The target is a DUF1330 domain-containing protein from Methylobacteriaceae.

Target sequence: MPNGYWIARIAVTDPERYGAYVRALPAVVERFGGRFLVFGGRQDAVEGDVKPRNVVVAFDDYETARACWQSQEYVEVAKLRAGAAEVDVVIVEGVGS

Starting binder sequence: DEFEEVMRYVIENADEFEEKVKEYGDEGVELLREFVEAVKKNGSVDTEEAREAFRKLLKPFVDLIYFRFYQYLKRNQ

Computed backbone of the complex, before any changes:
């Protein structure tokens, strides 16, 4: 069964408030079996318009990735980053193993 | 104040953070050192100078700092 992924590109505008989101986020992701593959690591912006920060989370399948995003737990955590960052997020299905 | 708590956590683990931020280049190390010096100068994290230096450090390293802080809190529940 192919994994599901959150792929996010982020420009932080209020680091103190965004920090609260970063602290709270892993507990929600872990509750849904998610695993951080990229969490603000170094990037080389090689082509196109990019944001400076990237997050990639893997879930056991696409529906689990969507369920985590739509959960009340995530909705509450996401409020912590409101007004603190500009984000582009997609939820995608992987190629499978 | 949770912000002060995370600032103290970084101070208490400054050598570990320096080794990690060094991988990103010298600018990160300088930001960390400015924060450490601001705390030393004032004897406290509870000053505007220390908070401002920490905000500058957070901009490139918010994920590193807060994720490790989350793991620290989880271990010490």
């Amino acid at each position: 069964m192919p994994n599901g992924y959150w792929i996010a590109r982020i420009a932080v505008t209020d680091p103190e408030r965004y920090g609260a989101y970063v602290r709270a986020l892993p507990a929600v992701v872990e509750r849904f079996g998610g695993r951080f593959l990229v969490f603000g690591g170094r990037q080389d912006a090689v082509e196109g318009d990019v944001k400076p920060r990237n997050v990639v989370v893997a879930f056991d399948d696409y529906e689990t990735a969507r369920a985590c995003w739509q959960s009340q737990e995530y909705v509450e955590v996401a409020k912590l980053r409101a007004g603190a960052a500009e984000v582009d997020v997609v939820i995608v299905e992987g190629v499978g193993s | 104040d949770e912000f002060e708590e995370v600032m103290r956590y970084v101070i208490e683990n400054a050598d570990e953070f320096e080794e990690k931020v060094k991988e990103y280049g010298d600018e990160g190390v300088e930001l960390l050192r400015e924060f450490v010096e601001a705390v030393k100068k004032n004897g406290s994290v509870d000053t505007e100078e220390a908070r401002e230096a920490f905000r500058k450090l957070l901009k490139p390293f918010v994920d590193l700092i807060y994720f490790r802080f989350y793991q620290y809190l989880k271990r010490n529940q």

All structures and binding effects described here are computed predictions, not measurements.

## Variant 1: Phe3 to Ala

Problem. How does changing Phe3 to Ala, in binder helix 1, stack up against the starting design?

Solution. Roughly level in predicted binding. Phe3 rests against the target's Glu16, while the alanine cannot be placed reliably. A ring lying on a charged residue probably contributes little. The starting design is kept.

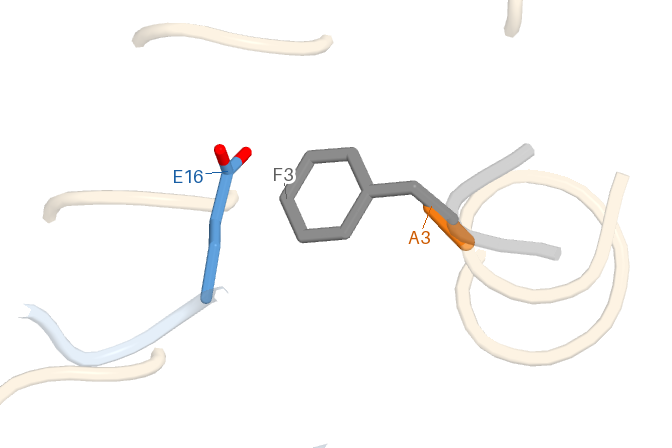
Phe3 to Ala beside target Glu16, with the old side chain in gray, the new one in orange and the target in blue. Each close-up shows one of several predicted models, with close polar atoms joined by dashes; some don't hold up in repeat predictions, and the text doesn't count them.

## Variant 2: Leu73 to Glu

Problem. Is Leu73 to Glu, in binder helix 4, harmful or helpful?

Solution. Neither, by prediction. Leucine only grazes target Arg23, whereas glutamate forms a salt bridge with it. Binder Glu5 also pairs with Arg23, and binder Lys59 gains a backbone hydrogen bond to target Arg53. These polar contacts may only repay the cost of displacing water. Leu73 stays.

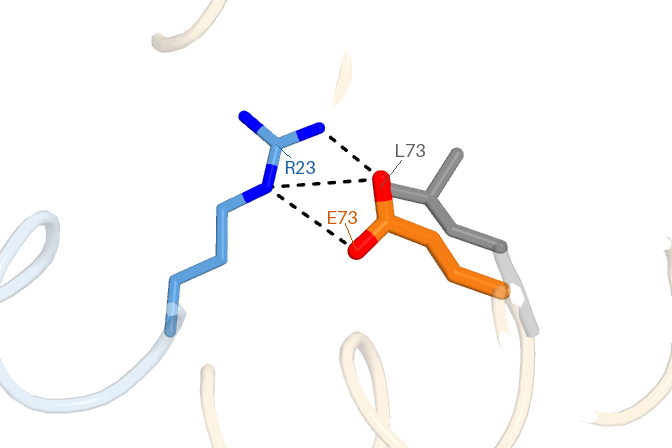
Leu73 to Glu, with target Arg23.

## Variant 3: Ile11 to Val

Problem. Is binding better, worse or the same with Ile11 to Val, in binder helix 1?

Solution. About the same, as modelled. Neither residue keeps a steady hold on the target, and the binder seems to tolerate a hydrophobic side chain one carbon smaller. The starting design remains the best so far.

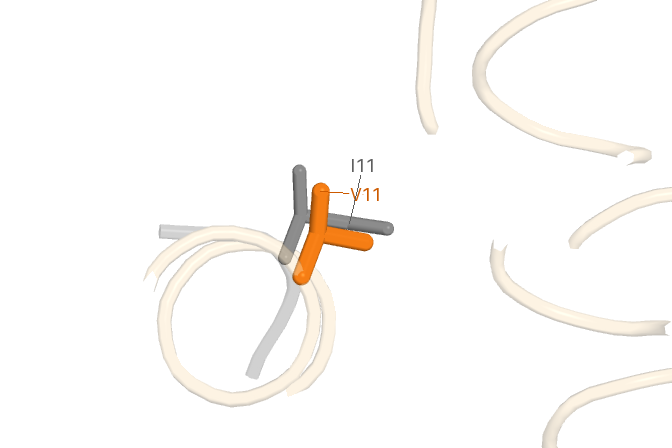
Ile11 to Val, with no target residue near enough to draw.

## Variant 4: Asp63 to Tyr

Problem. Does Asp63 to Tyr, in binder helix 4, compromise recognition of the target?

Solution. No, predicted recognition improves greatly. Aspartate lies against target Phe39 and Gly40 and forms a salt bridge with Arg53. Tyrosine gives up the charge pair but packs against all of those residues, reaches the target's Tyr18, Val22 and Val55, and hydrogen bonds to Tyr18. Its ring appears to fill a largely hydrophobic pocket between the target's helix and strands, which would outweigh the lost bridge. Tyr63 is carried forward.

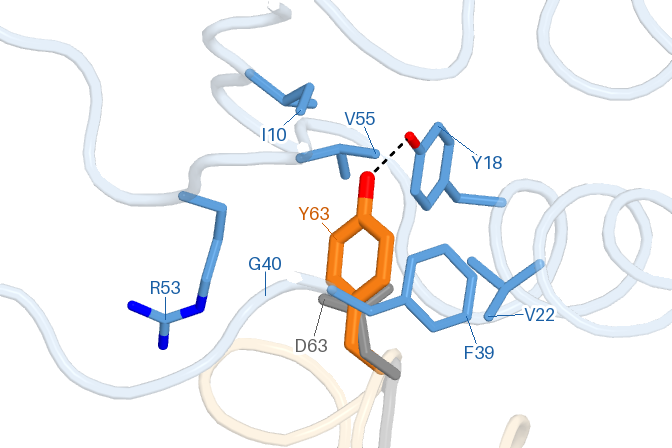
Asp63 to Tyr among target Ile10, Tyr18, Val22, Phe39, Gly40, Arg53 and Val55.

## Variant 5: Leu58 to Asn

Problem. Would Leu58 to Asn, in binder helix 3, disrupt binding?

Solution. Yes, predicted binding falls far below that of the best design so far. Leucine sits against the ring of target Pro15, and asparagine instead hydrogen bonds to that proline's backbone. A polar amide may be a poor exchange for nonpolar packing, either against the target or within the binder. Leu58 stays.

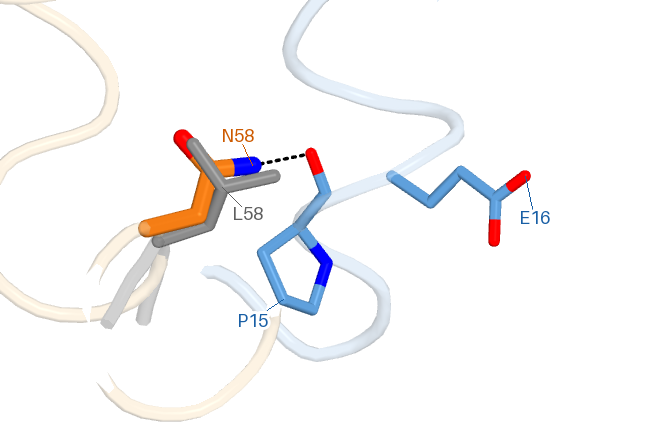
Leu58 to Asn, with target Pro15 and Glu16.

## Variant 6: Phe69 to Ile

Problem. How does Phe69 to Ile, in binder helix 4, compare with the best design so far?

Solution. Far behind it in predicted binding. Phenylalanine lies against target Arg23, but isoleucine makes no lasting contact, and binder Phe67 also loses touch with target Pro26. A flat aromatic face suits an arginine side chain, and the shorter, branched isoleucine probably cannot reach it. Phe69 stays.

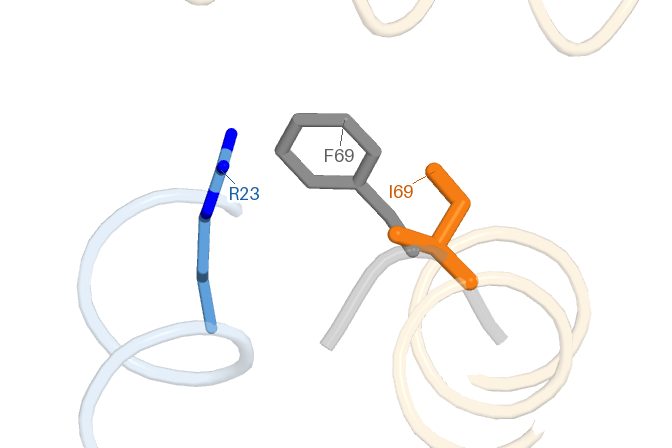
Phe69 to Ile, with target Arg23.

## Variant 7: Val62 to Thr

Problem. Does Val62 to Thr, in binder helix 4, help or harm?

Solution. It harms predicted binding. Both residues pack against target Tyr18, so the contacts alone do not explain the drop. Threonine has nearly the shape of valine with a hydroxyl replacing a methyl, and burying that polar group beside a ring may be costly. Val62 stays.

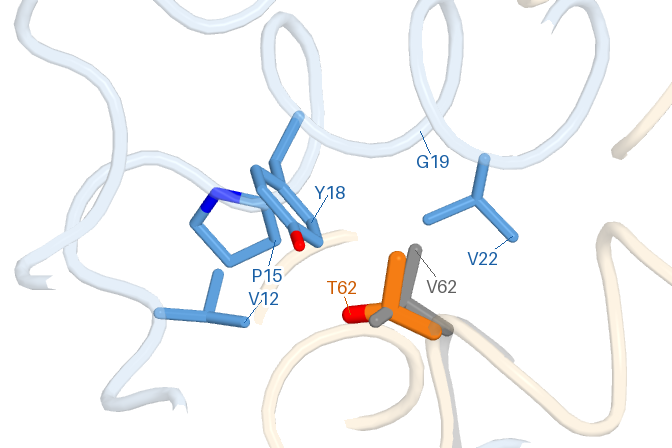
Val62 to Thr near target Val12, Pro15, Tyr18, Gly19 and Val22.

## Variant 8: Tyr63 to Gly

Problem. Is Tyr63 to Gly, in binder helix 4, better than, worse than or the same as the best design so far?

Solution. Far worse, by prediction. Glycine merely brushes target Phe39 and Arg53, losing the tyrosine's broad packing and its hydrogen bond to target Tyr18. Binder Pro60 also loses its backbone hydrogen bond to Arg53, and binder Tyr66 and Tyr70 stop packing against target Arg23 and Glu30, respectively. An empty pocket is the likely cause, perhaps compounded by a more flexible helix. Tyr63 stays.

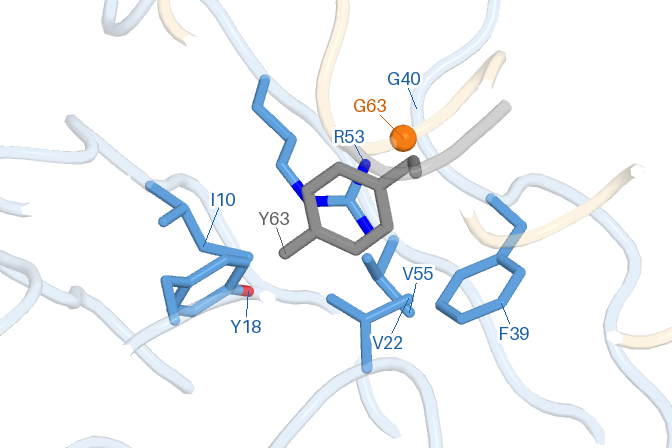
Tyr63 to Gly, with target residues including Tyr18, Val22, Phe39 and Arg53.

## Variant 9: Phe67 to Tyr

Problem. Does Phe67 to Tyr, in binder helix 4, compromise recognition?

Solution. No, modelled recognition improves. Tyrosine keeps the phenylalanine's contacts with target Pro26 and Phe39 and adds Phe36, on a target strand. No hydrogen bond to the target appears, so the hydroxyl seems to help by extending the ring's reach. Tyr67 joins Tyr63 in the best design so far.

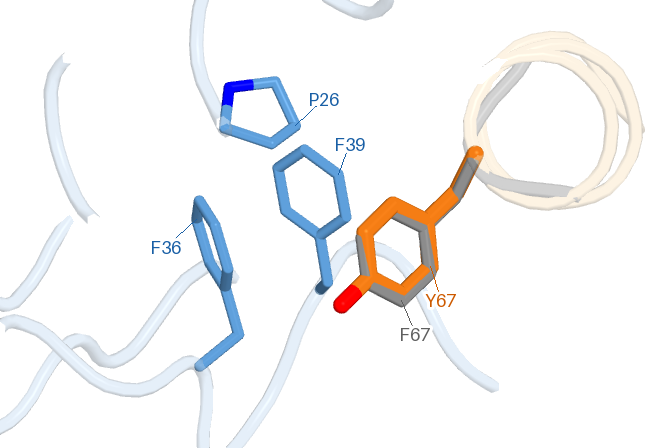
Phe67 to Tyr, with target Pro26, Phe36 and Phe39.

## Variant 10: Val62 to Ala

Problem. Would Val62 to Ala, in binder helix 4, disrupt binding?

Solution. Yes, severely, in the prediction. Valine touches target Tyr18, while alanine holds no steady contact. Binder Tyr66 and Leu73 also come away from target Arg23, and binder Tyr67 from target Phe36. Together with the threonine result, this suggests that the position needs both bulk and a nonpolar surface. Val62 stays.

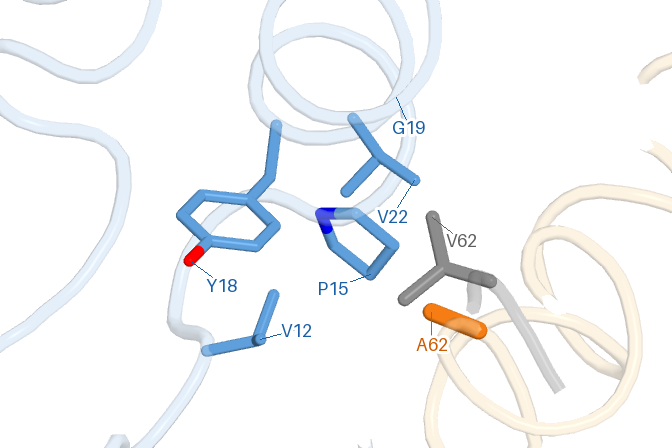
Val62 to Ala near target Val12, Pro15, Tyr18, Gly19 and Val22.

## Variant 11: Tyr66 to Thr

Problem. How does Tyr66 to Thr, in binder helix 4, stack up against the best design so far?

Solution. Far behind it in computed binding. Tyrosine covers Gly19, Val22 and Arg23 on the target helix, where glycine's lack of a side chain leaves room for a ring. Threonine is probably too small to span this patch, though its own placement is uncertain. Tyr66 is retained.

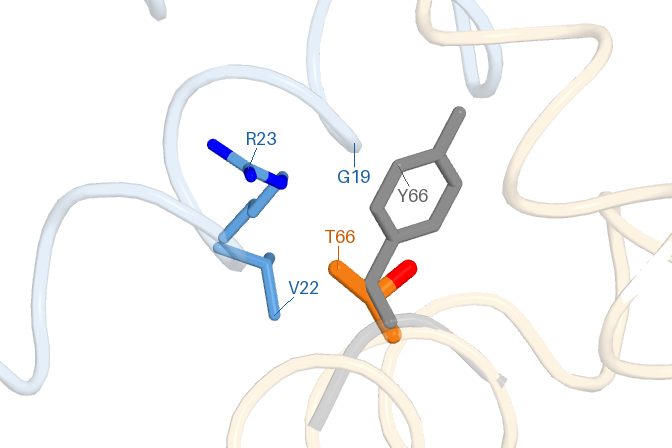
Tyr66 to Thr, with target Gly19, Val22 and Arg23.

## Variant 12: Glu2 to Asn

Problem. Is Glu2 to Asn, in binder helix 1, harmful or helpful?

Solution. Very harmful, by prediction. Glutamate packs against target Arg23 and forms a salt bridge with it. Asparagine still packs there but offers a backbone hydrogen bond in place of the charge pair. Binder Glu5 picks up a bridge to Arg23, yet binder Val62 loses target Tyr18, and binder Tyr67 loses target Pro26 and Phe36. An acid at position 2 may help seat the whole binder. Glu2 stays.

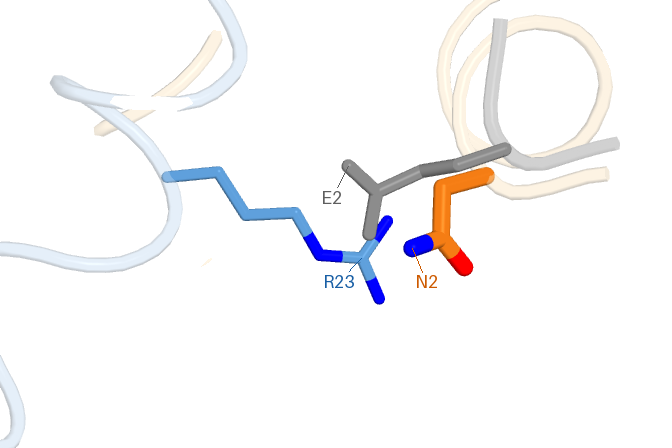
Glu2 to Asn, with target Arg23.

## Variant 13: Glu2 to Lys

Problem. Is binding better, worse or the same with Glu2 to Lys, in binder helix 1?

Solution. Much worse, as modelled. The change removes the acid that pairs with target Arg23 and substitutes a like charge. Repulsion is plausible, but the lysine's position is too uncertain to show it. Since neutral asparagine also fares badly, losing the salt bridge may be explanation enough. Glu2 stays.

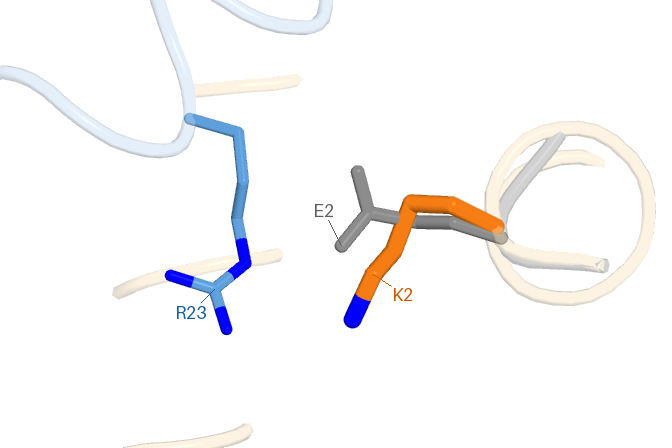
Glu2 to Lys, laid onto the earlier design's pose, with target Arg23.

## Variant 14: Tyr70 to Val

Problem. Does Tyr70 to Val, in binder helix 4, compromise recognition?

Solution. Yes, predicted recognition suffers badly. Tyrosine lies along target Pro26, Ala27 and Glu30 and hydrogen bonds to Glu30, whereas valine touches only target Arg23. Binder Tyr67 also parts from target Pro26 and Phe36, and binder Leu73 from Arg23. Valine has neither the ring nor the hydroxyl, and either loss could matter. Tyr70 stays.

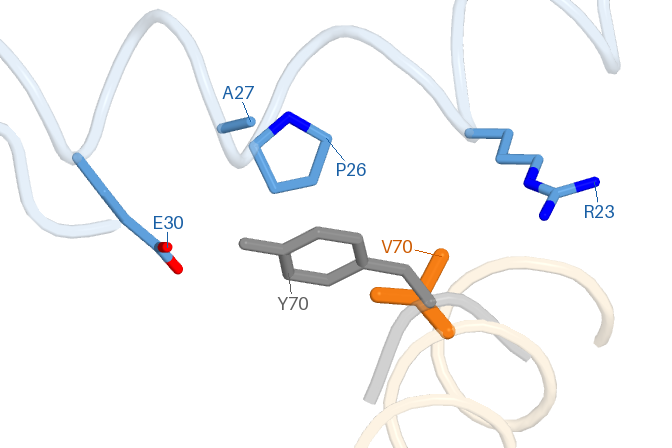
Tyr70 to Val, with target Arg23, Pro26, Ala27 and Glu30.

## Variant 15: Tyr63 to Ser

Problem. Would Tyr63 to Ser, in binder helix 4, disrupt binding?

Solution. Yes, computed binding drops sharply. Serine touches target Phe39 and hydrogen bonds to its backbone and to Arg53, but gives up the tyrosine's contacts with target Tyr18, Val22, Gly40 and Val55. Aspartate, glycine and serine all fall far short of tyrosine, suggesting that small residues cannot fill this pocket and that polar bonds do not compensate. Tyr63 stays.

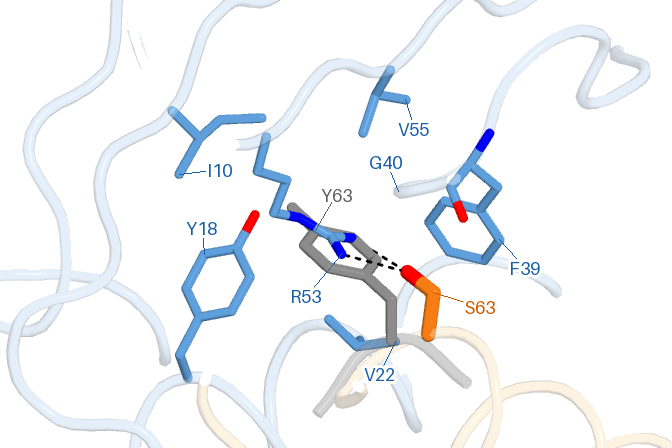
Tyr63 to Ser, with target residues including Tyr18, Phe39, Arg53 and Val55.

## Variant 16: Tyr70 to Lys

Problem. Where does Tyr70 to Lys, in binder helix 4, stand against the best design so far?

Solution. Far behind it, by prediction. Lysine could in principle pair with target Glu30, but of the tyrosine's partners it keeps only Pro26. Binder Tyr24 gains contact with target Gly41, while binder Tyr67 and Leu73 lose the same contacts as in the Val70 variant. The tyrosine at 70 may therefore support its neighbors as well as grip the target. It stays.

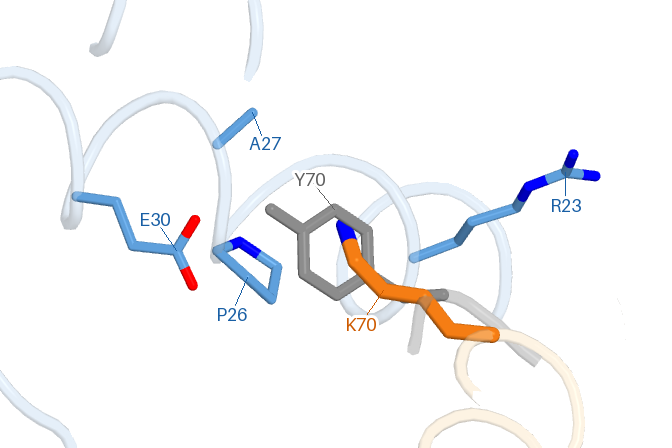
Tyr70 to Lys, with target Arg23, Pro26, Ala27 and Glu30.

## Variant 17: Phe69 to Glu

Problem. Is Phe69 to Glu, in binder helix 4, harmful or helpful?

Solution. Strongly harmful to predicted binding. Glutamate trades the ring's packing against target Arg23 for a salt bridge, while binder Tyr67 loses target Phe36 and binder Leu73 loses Arg23. Neither an acid nor the hydrophobic isoleucine replaces phenylalanine, which points to the aromatic ring as the useful feature. Phe69 stays.

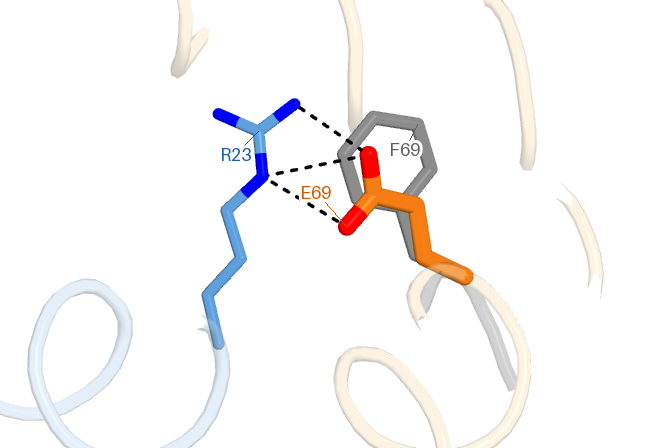
Phe69 to Glu, with target Arg23.

## Variant 18: Tyr66 to Trp

Problem. Is Tyr66 to Trp, in binder helix 4, better than, worse than or the same as the best design so far?

Solution. Better, by prediction. Tryptophan meets the same target residues as tyrosine, Gly19, Val22 and Arg23. Binder Arg55 gains packing against target Glu16, while binder Glu2 and Leu73 stop packing against Arg23, and binder Leu58 against target Pro15. These shifts do not clearly explain the gain. The larger ring may cover the patch more fully, which fits the poor result with threonine. Trp66 is carried forward.

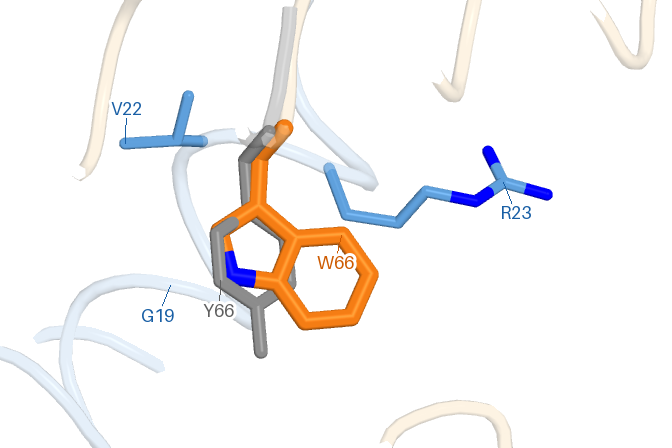
Tyr66 to Trp, with target Gly19, Val22 and Arg23.

## What the target wants

The best design overall combines Asp63 to Tyr, Phe67 to Tyr and Tyr66 to Trp. It is predicted to bind far better than the start, with a confidently modelled interface.

Final binder sequence: DEFEEVMRYVIENADEFEEKVKEYGDEGVELLREFVEAVKKNGSVDTEEAREAFRKLLKPFVYLIWYRFYQYLKRNQ

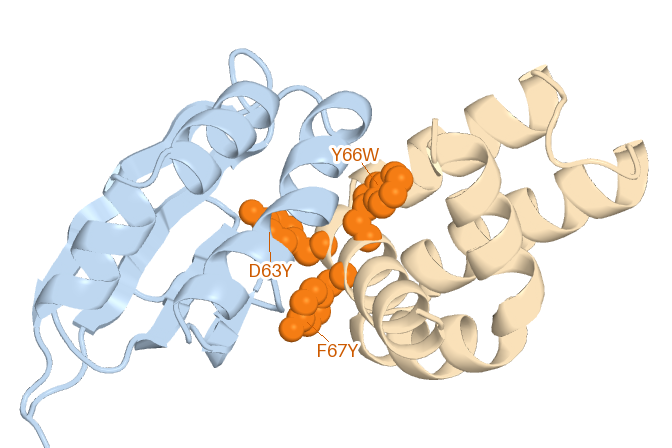
The final complex, with the target in pale blue, the binder in pale orange and the changed side chains, Tyr63, Trp66 and Tyr67, as orange spheres.

The predictions favor an aromatic face on binder helix 4. Tyr63 brings the largest gain, reaching among target Tyr18, Val22, Phe39 and Val55. Binder position 66 favors a broad ring over target Gly19, and position 67 a tyrosine spanning target Pro26, Phe36 and Phe39. Beside them, the preferred binder residues are nonpolar Val62 against target Tyr18, Phe69 against target Arg23, and Tyr70 hydrogen bonded to target Glu30.

Around this core, the predictions favor an acid at binder position 2, paired with target Arg23. They also favor leucine over asparagine at binder position 58, although its contact with target Pro15 is absent from the final model. Binder Arg55 and Lys74 form salt bridges with target Glu16 and Glu30, respectively, but no variant tests them. Binder positions 3, 11 and 73 tolerate the changes tried.

The changes to avoid, by these predictions, are shrinking the interface rings of helix 4, making position 62 smaller or more polar, removing the negative charge at position 2, and giving up close nonpolar packing to gain a hydrogen bond or salt bridge.